Biochemist: The target is a coenzyme Q-binding protein COQ10 START domain-containing protein from Agaricineae.

Target sequence: MSPSDSHVPPVLSEHVFHVKSSILIDAPRDKVWEILMDFPSYEKWNTFARHMTFTNPGKVPLEDQTISEGKHLKIVANMAPSLSEPSYMNRGDAFCIVSHFEPENYRVAWKSDMMPGFLLATERWQILTVDEATGKTKYETFEVFDGLLAYFVKFFVGAKLERGFAAAGESLKKYAEEQNNQA

Starting minibinder: SELYEELKEGLLAFAAELHEEGLSDAEVAARNDAYHEKIVARYGSEDDEDRQDALDRFIVWLFSVAL

Modelled complex:
Amino acid sequence: MSPSDSHVPPVLSEHVFHVKSSILIDAPRDKVWEILMDFPSYEKWNTFARHMTFTNPGKVPLEDQTISEGKHLKIVANMAPSLSEPSYMNRGDAFCIVSHFEPENYRVAWKSDMMPGFLLATERWQILTVDEATGKTKYETFEVFDGLLAYFVKFFVGAKLERGFAAAGESLKKYAEEQNNQA
Amino acid sequence: SELYEELKEGLLAFAAELHEEGLSDAEVAARNDAYHEKIVARYGSEDDEDRQDALDRFIVWLFSVAL
């Protein structure tokens, strides 16, 4: 399987499992995007994705922490979302590759680089649009899962992933709206 | 712990077995549902702290590979 072309997000129903979350943010889309792309600052606001670090393939941090397609990415996430560092039993440690980076379309995706695809293949998307009814920014995130472990992810951690994605959206909303009110 | 490694190794062996059998999606889903129940029955004991700890660690591992 190759990544889909950069302009076509996956069709959610074609995958074994997916998790999706969305929220409206009362801040300009460019401001929300700027916050979303400021990965080194995530620990200040993101209650789910506590640390996002771009690395070489050997997990050594790069000096340049700007996103680009093909960069490897370490994620530390809190299964019990909060601004605190996750406890040992709540600490998710993922290793991913940026599969799509389309700033002109306000969307980004990465996929897990931890397992063969027949066992587990993932792709997480984050997309910003302008909600026509309200003029607010719509933050949408989802992840698709395939492979034999996707059934285990659904059964054992599906609800936790839904909680985590919702927390990421809620904390982005809170931070973006606070930053916007200070402008 | 030995219980946590047993759980992971059992899962990976189960997955390898299903991969080789060439089952339909419905058959894979049914086999997974049965195996999930087996995991919960064996490791989800409120009265056995070691088994519950193994299950908790397994869930953290699944969460990590799914991010």

Structural biologist: All structures and changes in binding here are predictions, not measurements.

Biochemist: The first design makes the binder replacements A15V, D53R and D56K. What do the old residues touch?

Structural biologist: A15, in helix 1, meets target L148, while D53 and D56, in helix 3, graze target M89. The combination is predicted to bind better and becomes the incumbent. V15 adds target L119 and K56 settles against M89, though binder V65 loses its backbone hydrogen bond to target S112. Extra hydrophobic contact or the charge reversals could be responsible.

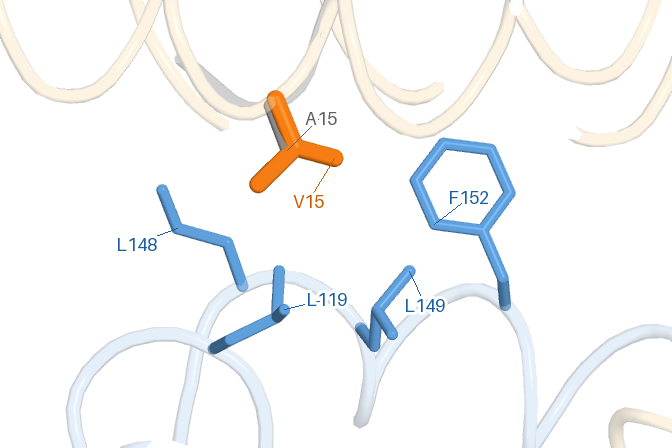
A15V near target L119, L148, L149 and F152, with the old side chain gray, the new one orange and target residues blue. Dashes in these pictures mark polar contacts in a single prediction; the description keeps to bonds found in a majority of the models.

Biochemist: What about N32Q, V60P and L67D?

Structural biologist: N32, in helix 2, touches target F152; V60, in helix 3, touches target M89; and the terminal L67 lies among target F48, A77, G92 and A94. This design is predicted to bind far worse, with no reliable placement. Proline may disrupt the helix, and aspartate would bring charge into a hydrophobic pocket.

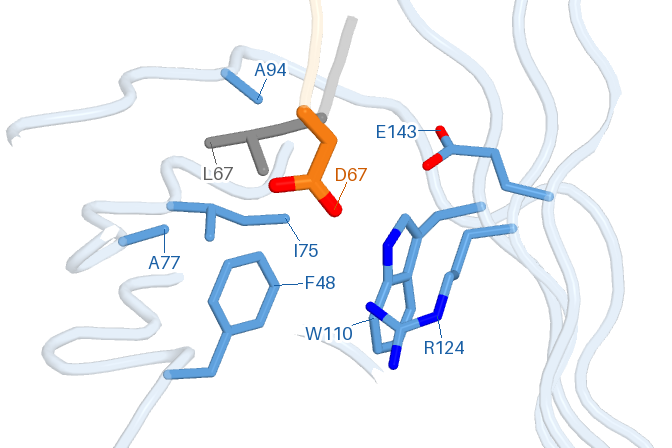
L67D with target F48, A77, A94 and neighbors.

Biochemist: And N32R alone, at that contact with target F152?

Structural biologist: It is computed to be favorable and joins the incumbent. R32 reaches target Y151 as well as F152, and binder V65 regains its hydrogen bond. Arginine's long chain and flat, charged tip probably suit those aromatic rings.

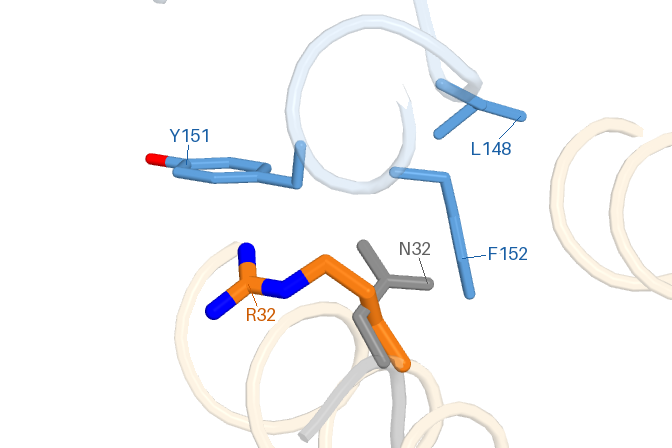
N32R beside target L148, Y151 and F152.

Biochemist: R57, in helix 3, rests against target M89. How does R57E fare?

Structural biologist: Predicted binding is much worse. E57 still touches M89, and binder L18 loses target L148, which hardly explains so large a drop. Negative charge may be unwelcome here, consistent with the first design's removal of two nearby aspartates.

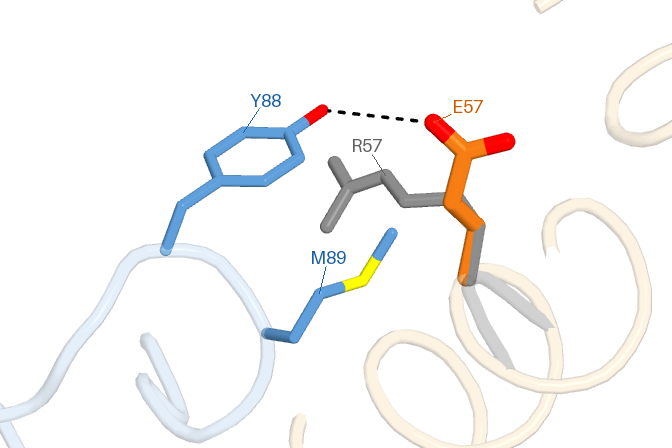
R57E near target Y88 and M89.

Biochemist: What does A66M do?

Structural biologist: A66, at the end of helix 3, sits against target V153. The replacement is computed to be strongly unfavorable, and the binder cannot be placed with confidence. There is probably too little room for methionine.

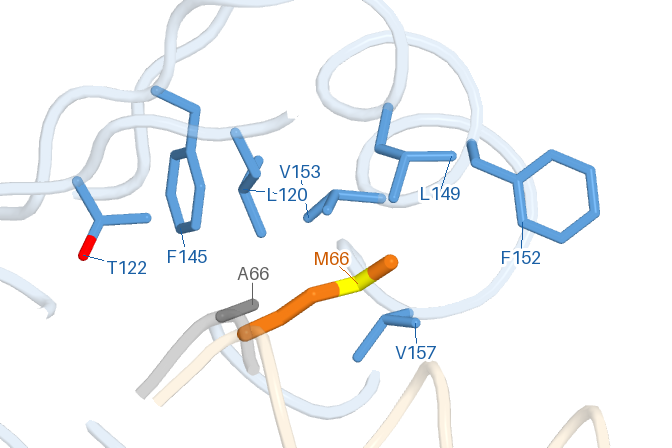
A66M amid target F145, V153, V157 and neighbors.

Biochemist: Suppose H19Y, R32K and L62F come together.

Structural biologist: H19, in helix 1, contacts target F118, R32 covers target Y151 and F152, and L62, in helix 3, meets target F156 and V157. The trio is predicted to bind far worse, leaving the pose uncertain. A ring at 62 might crowd the interface, but no replacement can be singled out.

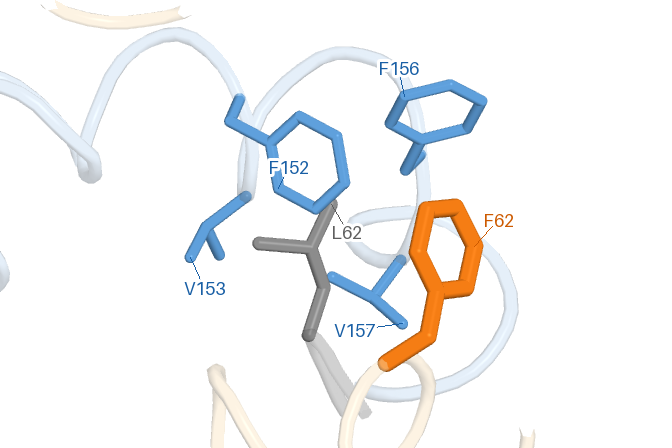
L62F with target F152, V153, F156 and V157.

Biochemist: How about H36I with R51K?

Structural biologist: H36, in helix 2, leans on target F155 and F156; R51, in helix 3, has no lasting target contact. The pair is computed to be unfavorable. I36 trades F156 for F152, K51 stays clear, and binder I39 and I59 lose target F152 and F156, respectively. Looser packing around these rings may be the cost.

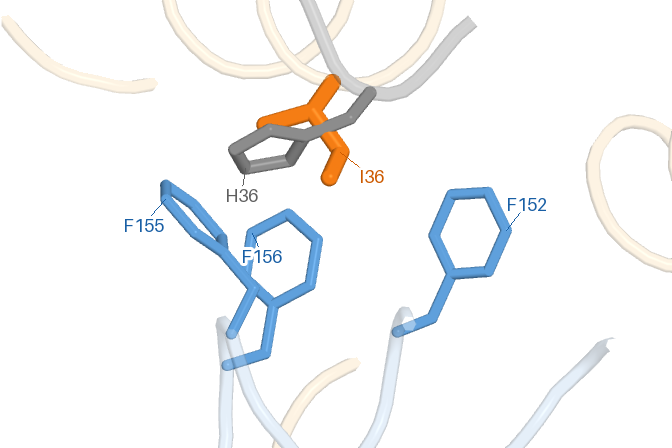
H36I facing target F152, F155 and F156.

Biochemist: Next come R32I and V65I.

Structural biologist: R32 lies against target Y151 and F152. V65, in helix 3, touches target M114, M115 and L120, and its backbone bonds to S112. This design is predicted to bind better, so both replacements enter the incumbent. I32 adds target F155, while I65 keeps the nonpolar contacts without the hydrogen bond. Fuller hydrophobic coverage is a plausible reason, though the credit cannot be divided.

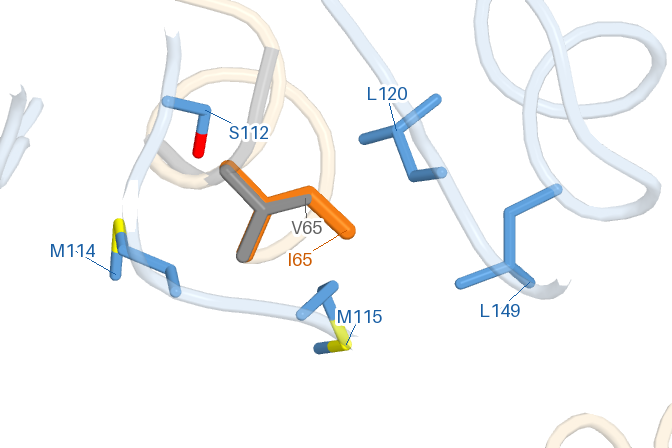
V65I near target S112, M114, M115, L120 and L149.

Biochemist: Back at the alanine against target V153, what happens with A66L?

Structural biologist: The design is predicted to bind much worse. L66 reaches target V157 and L161 too, but binder I59, F63 and S64 lose target M79, N78 and G92, respectively. As with methionine, bulk seems the problem, perhaps levering helix 3 away from the opposite wall.

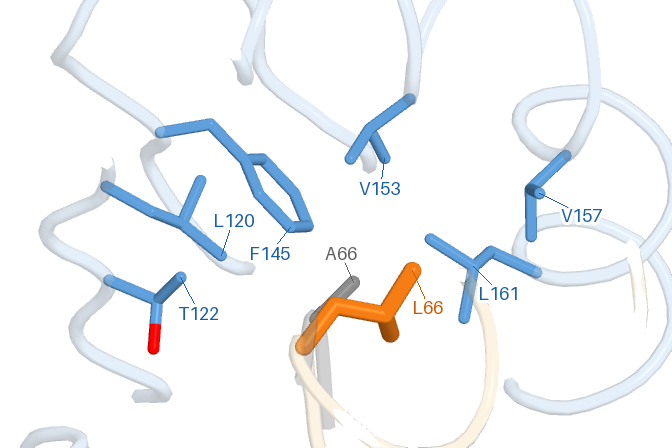
A66L among target V153, V157, L161 and neighbors.

Biochemist: And H36F with F63W?

Structural biologist: H36 touches target F155 and F156, and F63, in helix 3, nestles among target F48, A77, N78, M79, G92 and L161. Together the replacements are computed to be unfavorable. F36 exchanges F156 for Y151 and F152, while W63 leaves A77, N78 and G92 for V157 and K160. Tryptophan may be too large for phenylalanine's pocket, although F36 could contribute.

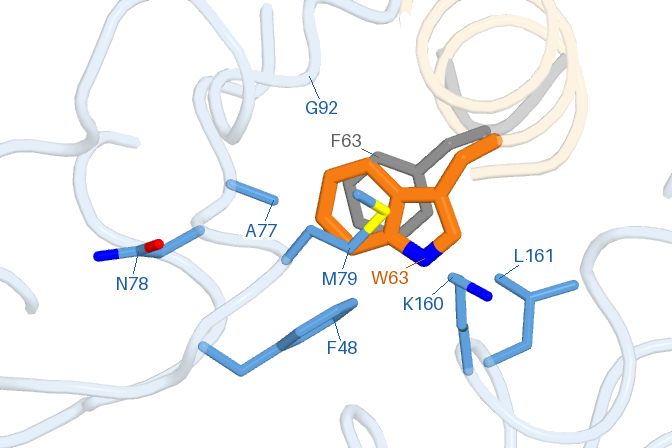
F63W with target F48, A77, M79, G92 and neighbors.

Biochemist: H19 contacts target F118. What comes of H19M?

Structural biologist: Predicted binding is worse. M19 turns from F118 to target L148, and binder V15 loses target L119 and L149, despite some gains elsewhere. Histidine's contact with the F118 ring may help position helix 1.

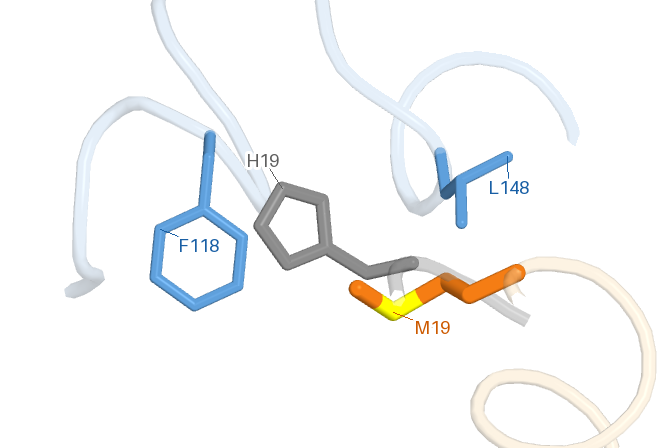
H19M near target F118 and L148.

Biochemist: Take Y35K, R57Q and L62Y together.

Structural biologist: Y35, in helix 2, meets target F152, R57 meets target M89, and L62 meets target F156 and V157. The set is computed to be highly unfavorable, with no trustworthy binding mode. Losing an aromatic contact, removing a positive charge or crowding position 62 could each matter.

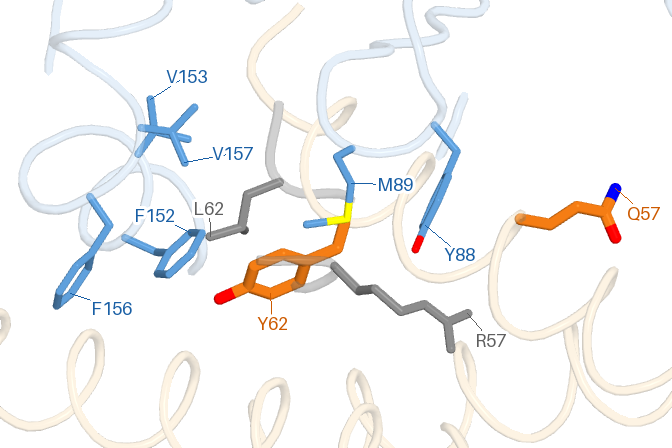
L62Y and R57Q with target M89, F156, V157 and neighbors.

Biochemist: What of I65A and L67R?

Structural biologist: I65 covers target M114, M115 and L120, and L67 occupies the pocket by target F48 and A94. This design is predicted to bind far worse, and its placement is unreliable. Alanine probably leaves a gap, while arginine, like aspartate earlier, would be costly to bury.

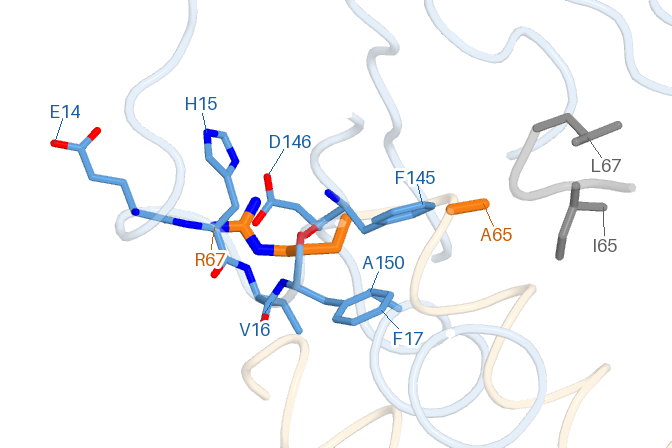
L67R and I65A, laid onto the earlier design's pose, with target E14, H15, V16, F17, F145, D146 and A150.

Biochemist: Now H36I, F58L and I65V.

Structural biologist: H36 touches target F155 and F156, F58 in helix 3 touches F156, and I65 touches target M114, M115 and L120. The combination is computed to be about neutral, so the incumbent stays. I36 keeps both rings and adds F152, L58 loses steady contact, and V65 retains isoleucine's partners. Isoleucine at 36 thus seems tolerable in some settings, though opposing effects may cancel.

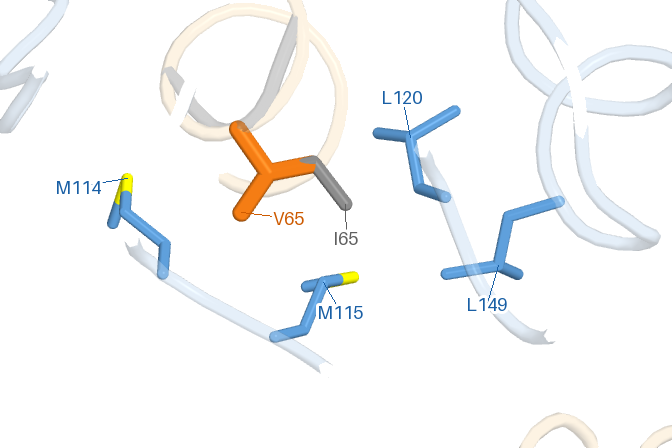
I65V beside target M114, M115, L120 and L149.

Biochemist: How do D33A, F63I and L67S fare?

Structural biologist: D33, in helix 2, only brushes target F155, while F63 and L67 share the pocket lined by target F48, A77 and G92. Binding is predicted to be much worse. A33 remains marginal, I63 touches just target M79, V157 and K160, and S67 makes only glancing contacts. Leaving that pocket underfilled is the likeliest cause.

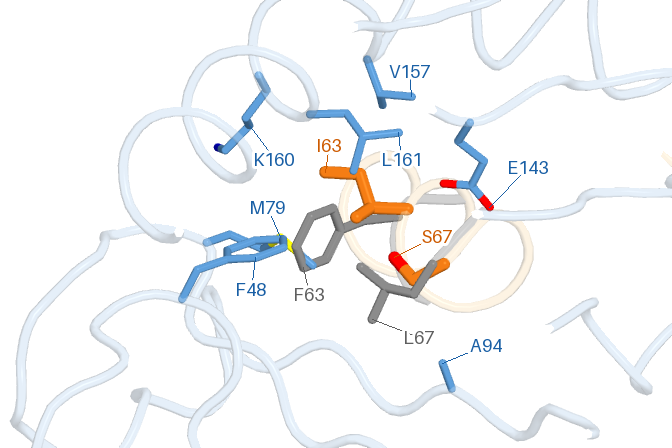
F63I and L67S with target F48, M79, A94 and neighbors.

Biochemist: V60 rests on target M89. What about V60M?

Structural biologist: It is predicted to bind about as well, and is not kept. M60 still touches M89, so the extra length apparently adds little.

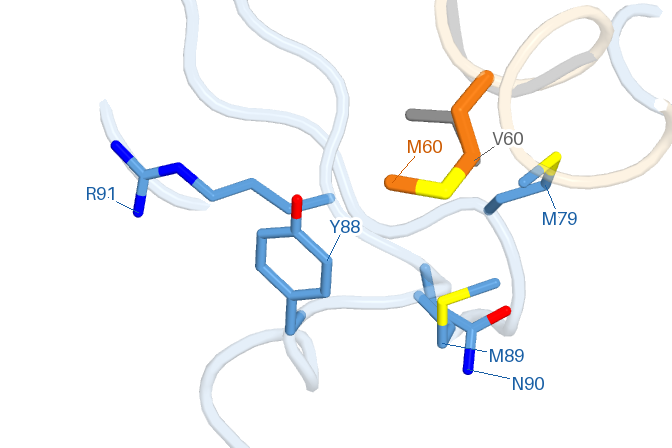
V60M near target M79, Y88, M89, N90 and R91.

Biochemist: And I59T, in helix 3?

Structural biologist: I59 contacts target M79, F156 and K160. The replacement is computed to make little difference, and the incumbent stands. T59 loses F156 but keeps the other two, perhaps because threonine preserves the branched shape.

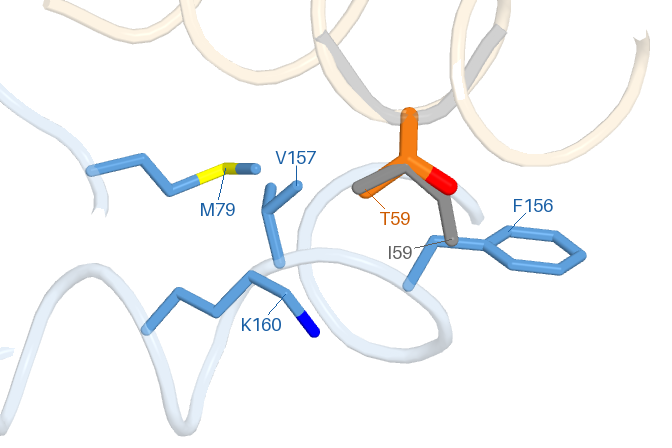
I59T with target M79, F156, V157 and K160.

Biochemist: Which design is best overall?

Structural biologist: The incumbent, carrying A15V, N32I, D53R, D56K and V65I. It is predicted to bind far better than the start, with a confidently modelled interface.

Final sequence: SELYEELKEGLLAFVAELHEEGLSDAEVAARIDAYHEKIVARYGSEDDEDRQRALKRFIVWLFSIAL

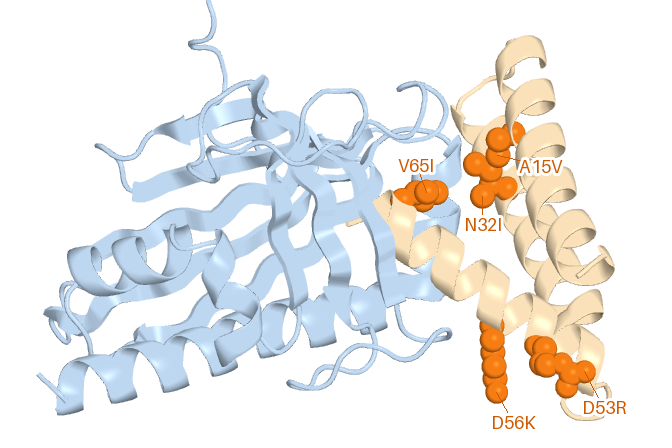
The final complex, with the target pale blue, the binder pale orange and side chains that differ from the start as orange spheres.

Biochemist: So what does this target want from a binder?

Structural biologist: The predictions favor a largely hydrophobic interface anchored by the end of helix 3. That means F63 and L67 in the pocket around target F48, A77 and G92, a small alanine at 66, and isoleucine or valine at 65 against target M114, M115 and L120. Binder I32, Y35, H36 and L62 cover the target's aromatic patch of Y151, F152, F155 and F156, while V15 and H19 meet target L119 and F118. Arginine is favored over glutamate at 57, and positions 59 and 60 allow some variation.

The clearest things to avoid are bulk at 66 and an acid at 57. Combined replacements also argue, less directly, against charged or small polar residues at 67, resizing F63, aromatic rings at 62 and proline within helix 3.